# Building a Binder for an Archaeal PadR-Family Regulator, Mutation by Mutation

## The target and its site

The target is a PadR family transcriptional regulator from Archaea, possibly a single domain of it. PadR proteins are DNA-binding regulators with a winged-helix fold.

Target sequence: MASGKPMNRLRRKTTTECLWPYILSLMKEEPIYAYEIRDMVEKRFGFKVGQVTAYMVLYKLEKEGYVETEWRQVNNRQRKYYKITPPGNRAFKDAKEYLKEASESL

The binder is a 72-residue minibinder.

Starting design: GEEGESEAEILMQIAKKSFEVFEKMKKAKNFDEVEDDLMDLFFFLDKKVENLPYPIRIEVIKQVKKEFDEAQ

The predicted pose of the binder on its target:
């Protein structure tokens, strides 16, 4: 009982239900190919994300101006890449600092 | 045995749940309540589309984006 339920809820609330900082962190160094985002999240952060959730969170970030898209032609195929914007980078840094402060105050 | 839901039945469930959530979103003044319902919708859709053919999953996502835009 004490083993899992509160921790499972905490994990869900801080990962899949708060996906946007993880997605932005993947974009810090270079634009990323949208198709690969779910795999990158799982490999880097260890949690799975569903297809609708990933695409809709990205769409919300784009509408809010935190990411922007660019289309690239790769092997005669158009691929949709996402890159972080200056407002997105500021939001990401603020999120990291908030989480650091929260963790340290426990 | 247990019968799997048809593609048409799954799409109807998706449409019904999406409509309920986006209508609530249009009427809501409490952002916290709407945000949780929206995330629950996305998780519901993740499960419902998991076994649908890829072209149909993409069409579901396109429709959800359209409804999301209309609800804002």
């Amino acid at each position: 009982m004490a083993s899992g339920k509160p921790m499972n809820r905490l994990r869900r609330k801080t990962t899949t239900e708060c996906l946007w900082p993880y997605i932005l962190s993947l974009m810090k160094e270079e634009p990323i190919y949208a198709y690969e985002i779910r795999d990158m999240v799982e490999k880097r952060f260890g949690f799975k994300v569903g297809q609708v959730t990933a695409y809709m969170v990205l769409y919300k970030l784009e509408k809010e101006g935190y990411v922007e898209t660019e289309w690239r032609q790769v092997n005669n195929r158009q691929r949709k890449y996402y890159k972080i914007t200056p407002p997105g980078n500021r939001a990401f840094k603020d999120a990291k600092e908030y989480l650091k402060e929260a963790s340290e105050s426990l | 045995g247990e019968e799997g839901e048809s593609e048409a039945e799954i799409l109807m469930q998706i449409a019904k749940k999406s409509f309920e959530v986006f209508e609530k979103m249009k009427k809501a003044k409490n952002f916290d309540e709407v945000e949780d319902d929206l995330m629950d919708l996305f998780f519901f859709l993740d499960k419902k589309v998991e076994n649908l053919p890829y072209p149909i999953r993409i069409e579901v996502i396109k429709q959800v984006k359209k409804e999301f835009d209309e609800a804002q």

The site on the target combines several chemistries. Its helices supply basic residues (R9, K13, K60, K63), tyrosines (Y35, Y55, Y59), apolar side chains (V52, M56, V57) and the polar Q51 and T53. Its loops add T16, E17 and G50.

The binder meets this surface with its helices 2 and 3. On helix 2, F42, F43 and L45 supply apolar contacts, while D46 hydrogen-bonds to the target's 51–53 stretch. On helix 3, I61, V64, K65 and F68 lie against the target's Q51–K60 region, R57 hydrogen-bonds to Q51, and D69 pairs with K63.

The structures are modelled, and every verdict on binding comes from a computed score of the interface, not from an experiment. Each candidate below is compared with the template, meaning the best design so far; the starting design is the first template.

## F42R

F42R, on the binder's helix 2, is computed to be strongly unfavorable, so the template stays as it is. In the template, F42 sits against the target's T53 and M56. The model cannot place R42 with confidence, so its new contacts can't be read. A likely reason for the drop is that a charged side chain replaces an apolar ring beside M56.

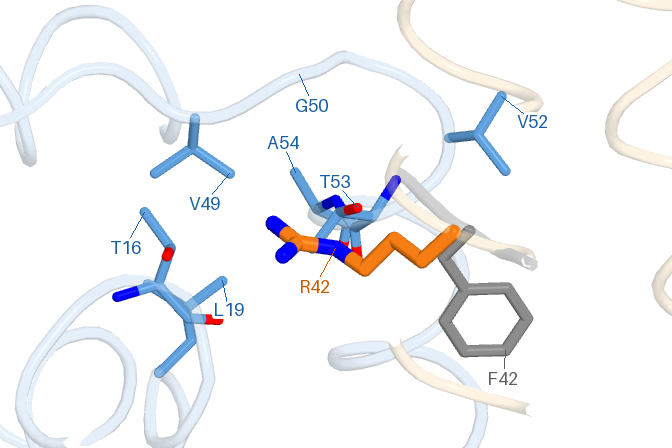
F42R, with the old side chain in gray, the new one in orange and target residues including T16, V52 and T53 in blue. Each close-up shows one of several predicted models, with close polar atoms joined by dashes; some don't hold up in repeat predictions, and the text doesn't count them.

## R57Q

With R57Q, on helix 3, the candidate is more likely to bind, by the model, and it becomes the new template. R57 hydrogen-bonds to the target's Q51, whereas Q57 makes only slight contact there. Elsewhere, the binder's Y54 now packs against Y35 and hydrogen-bonds to Y55. The gain may come from these tyrosine contacts outweighing the lost hydrogen bond.

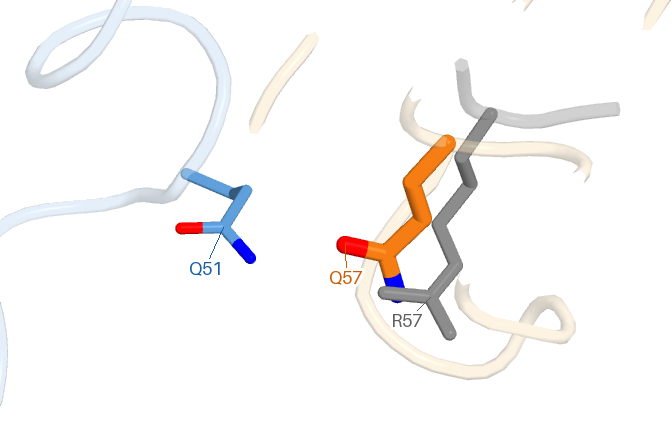
R57Q beside the target's Q51.

## F43E/V60I

The pair F43E/V60I comes out behind in the prediction, and the template is kept. F43, on helix 2, lies against the target's T16, E17 and T53. E43 instead brings a negative charge close to E17, and repulsion between the two probably hurts. V60, on helix 3, has no steady target contact before or after its change, though its share is not tested separately.

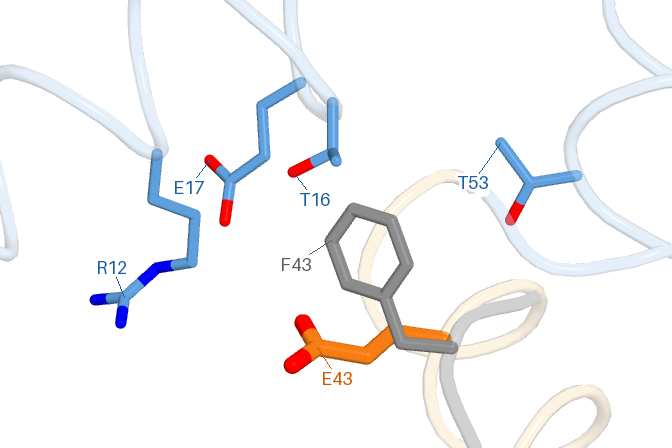
F43E near the target's R12, T16, E17 and T53.

## L45F/I61Q

Predicted affinity is much lower for L45F/I61Q, and the template does not change. L45, on helix 2, packs against the target's V52; I61, on helix 3, covers Q51, V52 and Y55. Neither replacement is placed confidently. Glutamine is polar where isoleucine is apolar, and phenylalanine is bulkier than leucine, so either could disturb the contact around V52. The candidate cannot say which matters more.

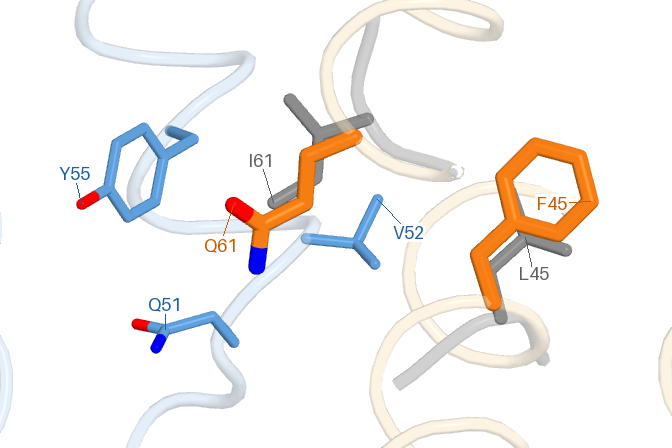
L45F and I61Q laid onto the earlier design's pose, with the target's Q51, V52 and Y55.

## D69T

D69T, near the end of helix 3, is less likely to bind, by the model, so the template stands. D69 hydrogen-bonds to the target's Y59, packs against it and forms a salt bridge with K63. T69 keeps only the hydrogen bond. Threonine carries no charge, so losing the pairing with K63 is a plausible cause.

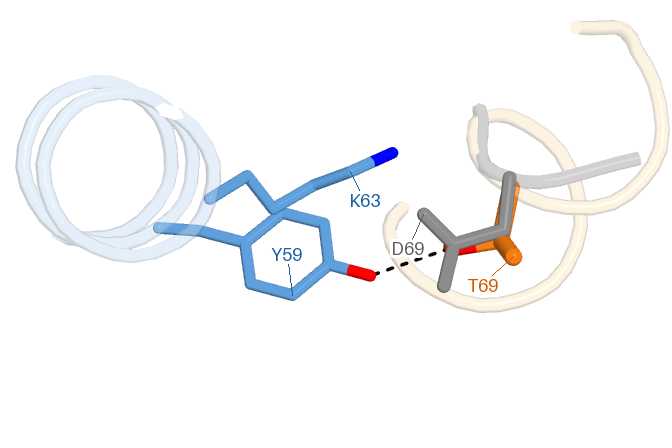
D69T beside the target's Y59 and K63.

## D69E

The same position now receives the other acidic residue, and D69E is also computed to be unfavorable; the template carries on unchanged. E69 keeps both the hydrogen bond and the packing with Y59, yet the salt bridge with K63 is gone. Glutamate has the same charge but a longer side chain, so size as well as charge seems to matter here. The lost salt bridge is common to both failed replacements.

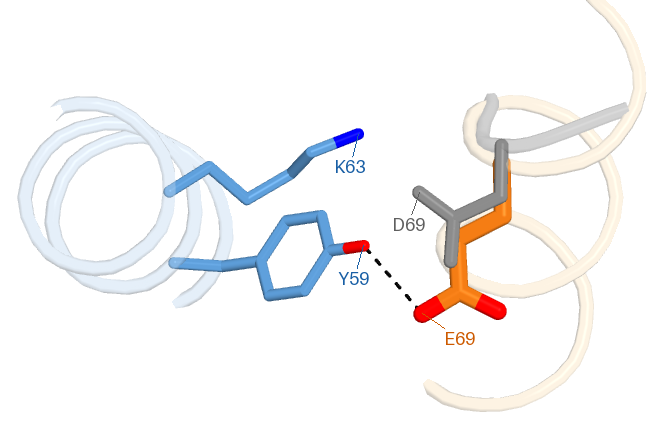
D69E beside the target's Y59 and K63.

## M39W/F42Y

M39W/F42Y, both on helix 2, comes out ahead in the prediction and becomes the template. M39 makes only slight contact with the target's T16, E17 and T53, while W39 packs firmly against E17 and V57. Y42 keeps F42's contacts with T53 and M56 but gives up the one with V52, which the binder's V49 now takes on. F68 loses its contact with K60. Tryptophan's larger aromatic surface may help, but the two mutations are not separated.

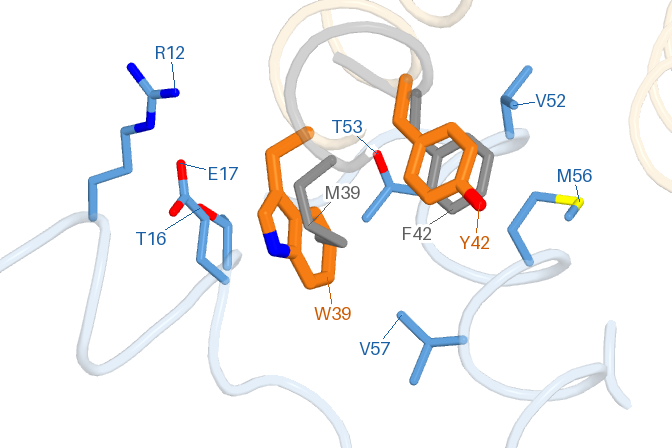
M39W and F42Y among target residues including E17, T53, M56 and V57.

## D36N

Swapping aspartate for its neutral counterpart, D36N on helix 2 leaves predicted affinity about level, and the template is retained. D36 forms a salt bridge with the target's K13 but also sits close to the like-charged E17. N36 still hydrogen-bonds to K13. Removing the charge gives up an attraction and a repulsion together, which may be why the prediction hardly moves.

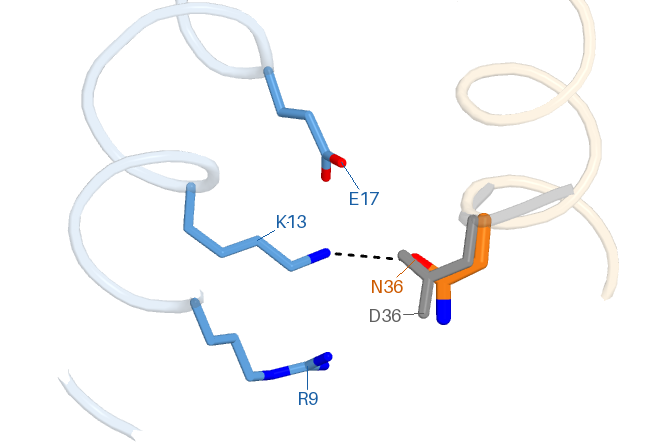
D36N near the target's R9, K13 and E17.

## L45M/I58M/Q72M

L45M/I58M/Q72M is computed to be neither clearly favorable nor unfavorable, so the template remains. M45, on helix 2, still packs against the target's V52, and M58, on helix 3, still packs against Y55. Q72, in the loop at the end of the chain, trades a slight contact with K63 for none, and V49 loses V52. Methionine is apolar like leucine and isoleucine, which probably explains why the main contacts survive.

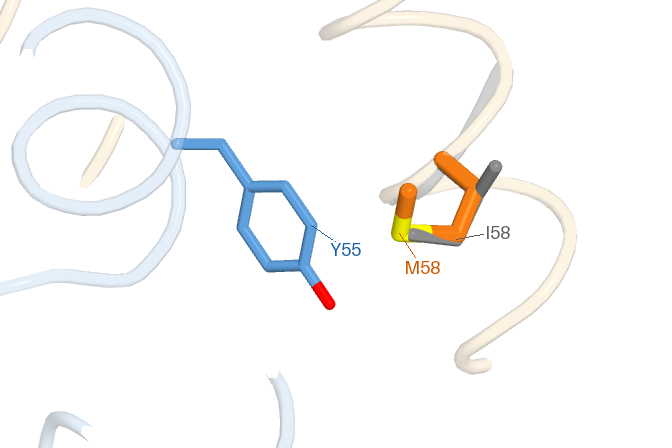
I58M beside the target's Y55.

## F43A/I58M/F68Y

Predicted affinity is higher for F43A/I58M/F68Y, which becomes the new template. On helix 2, F43 packs against the target's R12, T16 and E17, whereas A43 makes only slight contact with T53. On helix 3, M58 adds Q51 to its contact with Y55, and Y68 adds K63 to M56 and Y59. The broader helix 3 contacts may compensate for those lost at position 43, though no single mutation can be given the credit.

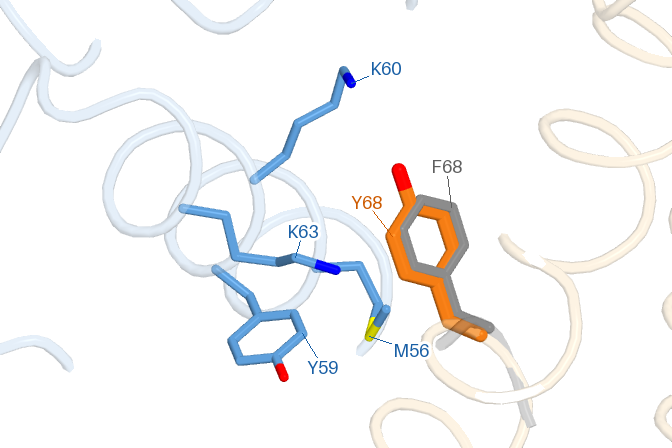
F68Y near the target's M56, Y59, K60 and K63.

## Y42F/D46Q

On helix 2, Y42F/D46Q is far less likely to bind, by the model, and the template is unchanged. F42 keeps T53 and M56 and regains V52. The template's D46 packs against the target's G50 and V52, and its side chain hydrogen-bonds to the backbone of Q51, V52 and T53 and to T53 itself. Q46 keeps only G50 and the backbone of Q51 and V52. Nearby, W39 gains T53 and Y68 gains K60, while V49 loses V52. The lost negative charge at position 46 is a plausible cause, but Y42F still needs testing alone.

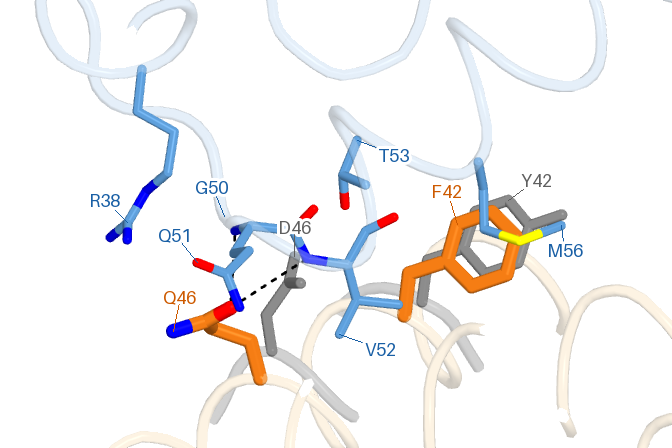
Y42F and D46Q near target residues including G50, Q51, V52, T53 and M56.

## Q57H/K65L

Q57H/K65L, both on helix 3, comes out behind in the prediction, so the template holds. H57 gains a hydrogen bond and packing with the target's Q51, and L65 keeps K65's contacts with M56 and Y59. The visible loss is Y54's hydrogen bond to Y55. On balance the contacts do not explain the result, although they do show that more contact with Q51 is not enough to raise the prediction.

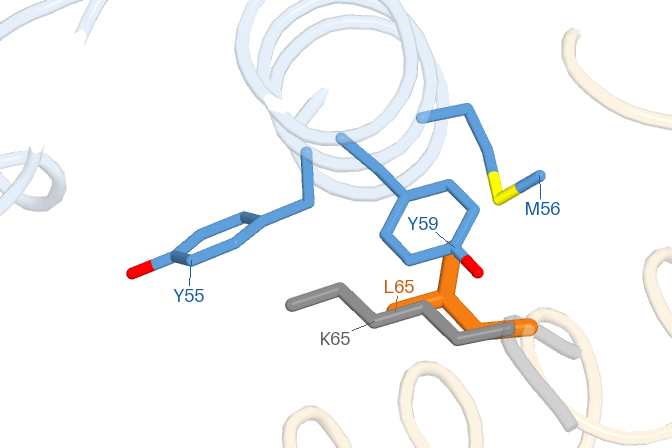
K65L beside the target's Y55, M56 and Y59.

## W39M/Y54S/M58I

This triple, W39M/Y54S/M58I, is computed to be unfavorable, and the template is kept. M39 still packs against the target's E17 and V57. On helix 3, S54 loses Y54's contacts with Y35 and Y55, and I58 loses M58's with Q51 and Y55. D36 no longer pairs with K13 or sits close to E17, and V49 loses V52; F31 gains K60 and Y42 gains V52. Small, polar serine cannot replace tyrosine's ring, which may be part of the cost, but the three mutations are not separated.

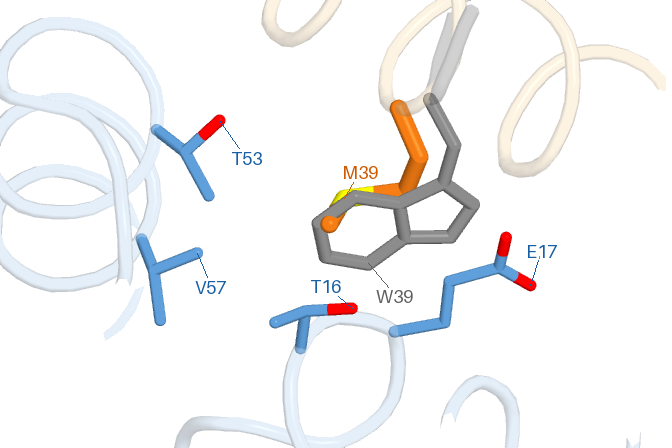
W39M near the target's T16, E17, T53 and V57.

## A43N/D46Y

A43N/D46Y, on helix 2, brings a large drop in predicted affinity, leaving the template in place. N43 gains a hydrogen bond to the target's E17, W39 gains T53, and D40 is no longer close to the like-charged E17. Y46, however, keeps only G50, losing V52 and all of D46's hydrogen bonds. Tyrosine lacks aspartate's charge, so the loss at position 46 is the likelier cause, though the pair does not prove it.

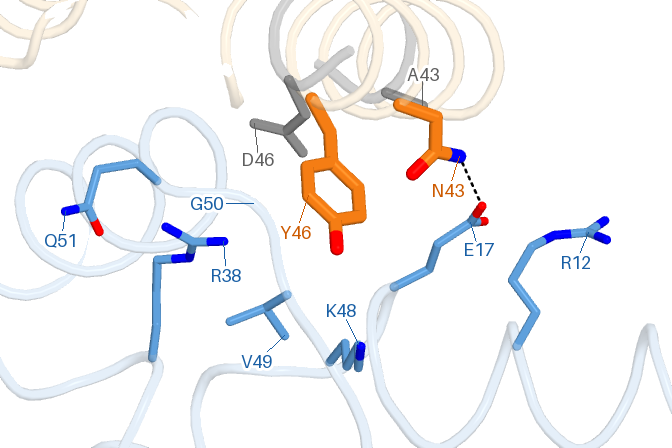
A43N and D46Y near target residues including E17, G50 and Q51.

## D46I

Tested by itself, D46I is computed to be strongly unfavorable, and the template stays. The model gives no dependable placement for I46, so only the old contacts can be read: G50, V52 and the hydrogen bonds along residues 51–53. Isoleucine's side chain cannot hydrogen-bond, which probably accounts for much of the drop. Here the large loss belongs to position 46 alone.

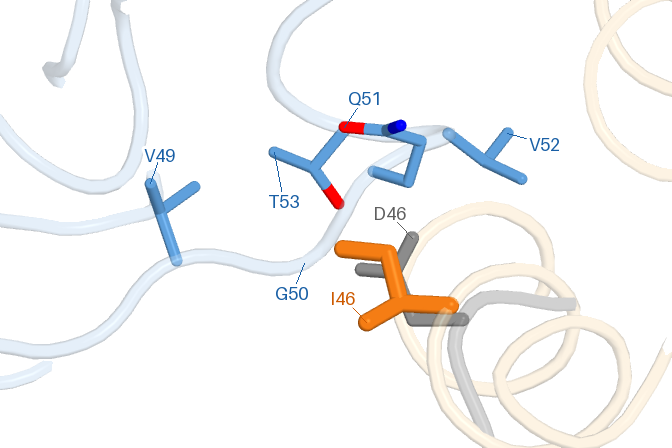
D46I laid onto the earlier design's pose, with the target's V49, G50, Q51, V52 and T53.

## I61W/Y68I/D69W

On helix 3, I61W/Y68I/D69W falls far behind in the prediction, and the template is not replaced. W61 holds the target's Y55 and gains M56 but loses Q51 and V52. I68 has no steady contact where Y68 meets M56, Y59 and K63. W69 still packs against Y59 but loses the hydrogen bond and the salt bridge with K63, and V49 loses V52. Tryptophan cannot supply aspartate's charge, one likely cost among several that this candidate cannot separate.

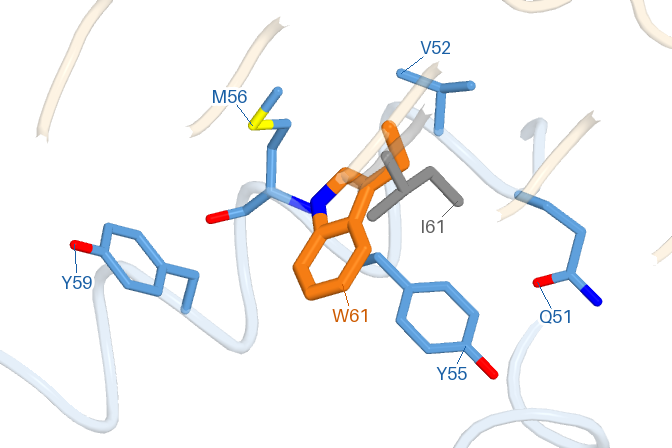
I61W near the target's Q51, V52, Y55, M56 and Y59.

## K65I

K65I, on helix 3, is about as likely to bind as the template, by the model, and the template continues. I65 packs against the target's M56 and Y59 just as K65 does, while Y68 exchanges Y59 for K60. The contact here seems to depend on the side chain's apolar portion rather than lysine's charge.

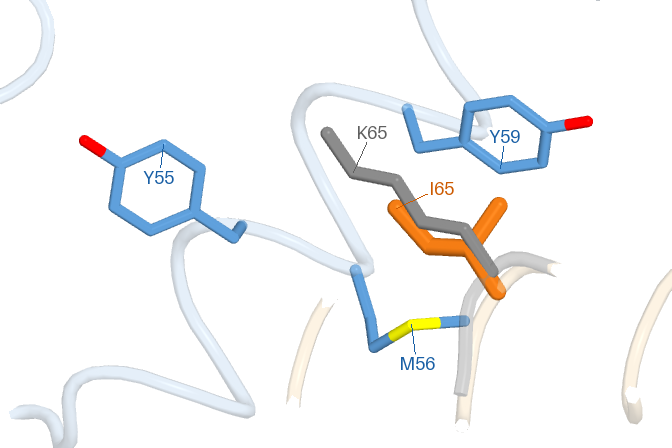
K65I beside the target's Y55, M56 and Y59.

## Y42F

Alone, Y42F leaves the prediction essentially level, and the template is retained. F42 and Y42 both pack against the target's T53 and M56, so the aromatic ring appears to matter more than the hydroxyl. This also sheds light on Y42F/D46Q: with Y42F neutral by itself, most of that large predicted loss points to D46Q.

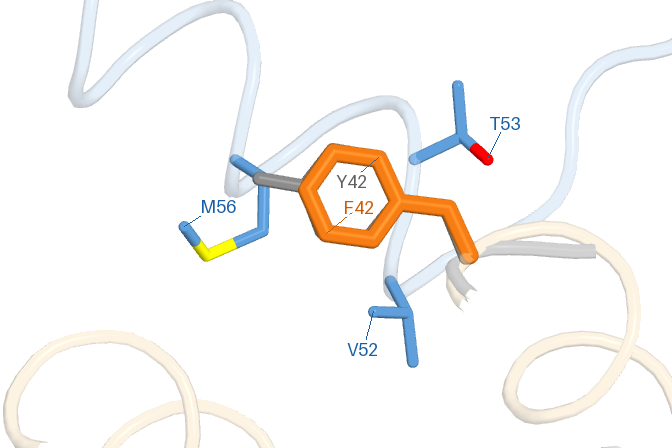
Y42F beside the target's V52, T53 and M56.

## The final design

The best design overall is the template set by F43A/I58M/F68Y. It differs from the start by M39W, F42Y, F43A, R57Q, I58M and F68Y, and its predicted affinity is far higher than the starting design's.

Final design: GEEGESEAEILMQIAKKSFEVFEKMKKAKNFDEVEDDLWDLYAFLDKKVENLPYPIQMEVIKQVKKEYDEAQ

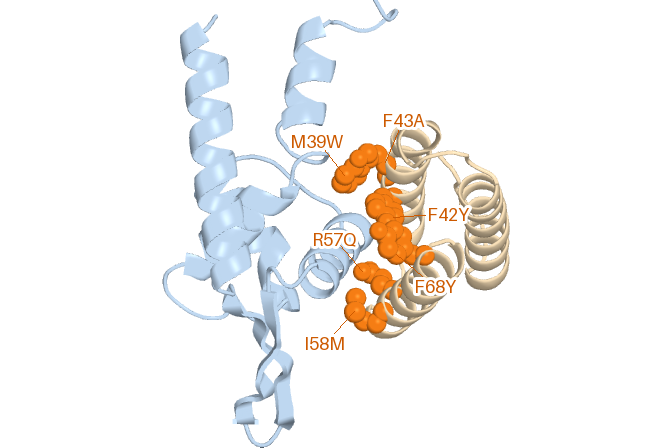
The whole final complex, with the target in pale blue, the binder in pale orange and the changed side chains as orange spheres.

## What this target wants from a binder

The predictions favor an aspartate at position 46 above all. Its hydrogen bonds along the target's 51–53 stretch are not matched by glutamine, tyrosine or isoleucine, and isoleucine fails even as a lone mutation. Position 69 also favors aspartate, which pairs with K63; threonine and even glutamate fall behind.

Position 42 calls for an aromatic ring against T53 and M56. Tyrosine and phenylalanine are predicted to serve equally well, and arginine is to be avoided. Position 65 accepts lysine or isoleucine against M56 and Y59.

Other lessons are less certain because mutations came together. Apolar residues suit positions 45 and 61, next to V52, and tryptophan at 39, methionine at 58 and tyrosine at 68 all belong to the best design. Y54 is worth keeping for its contacts with Y35 and Y55. Near E17, position 43 tolerates a small alanine, while glutamate there risks repulsion. At position 57, glutamine is favored over arginine, even though it touches Q51 less.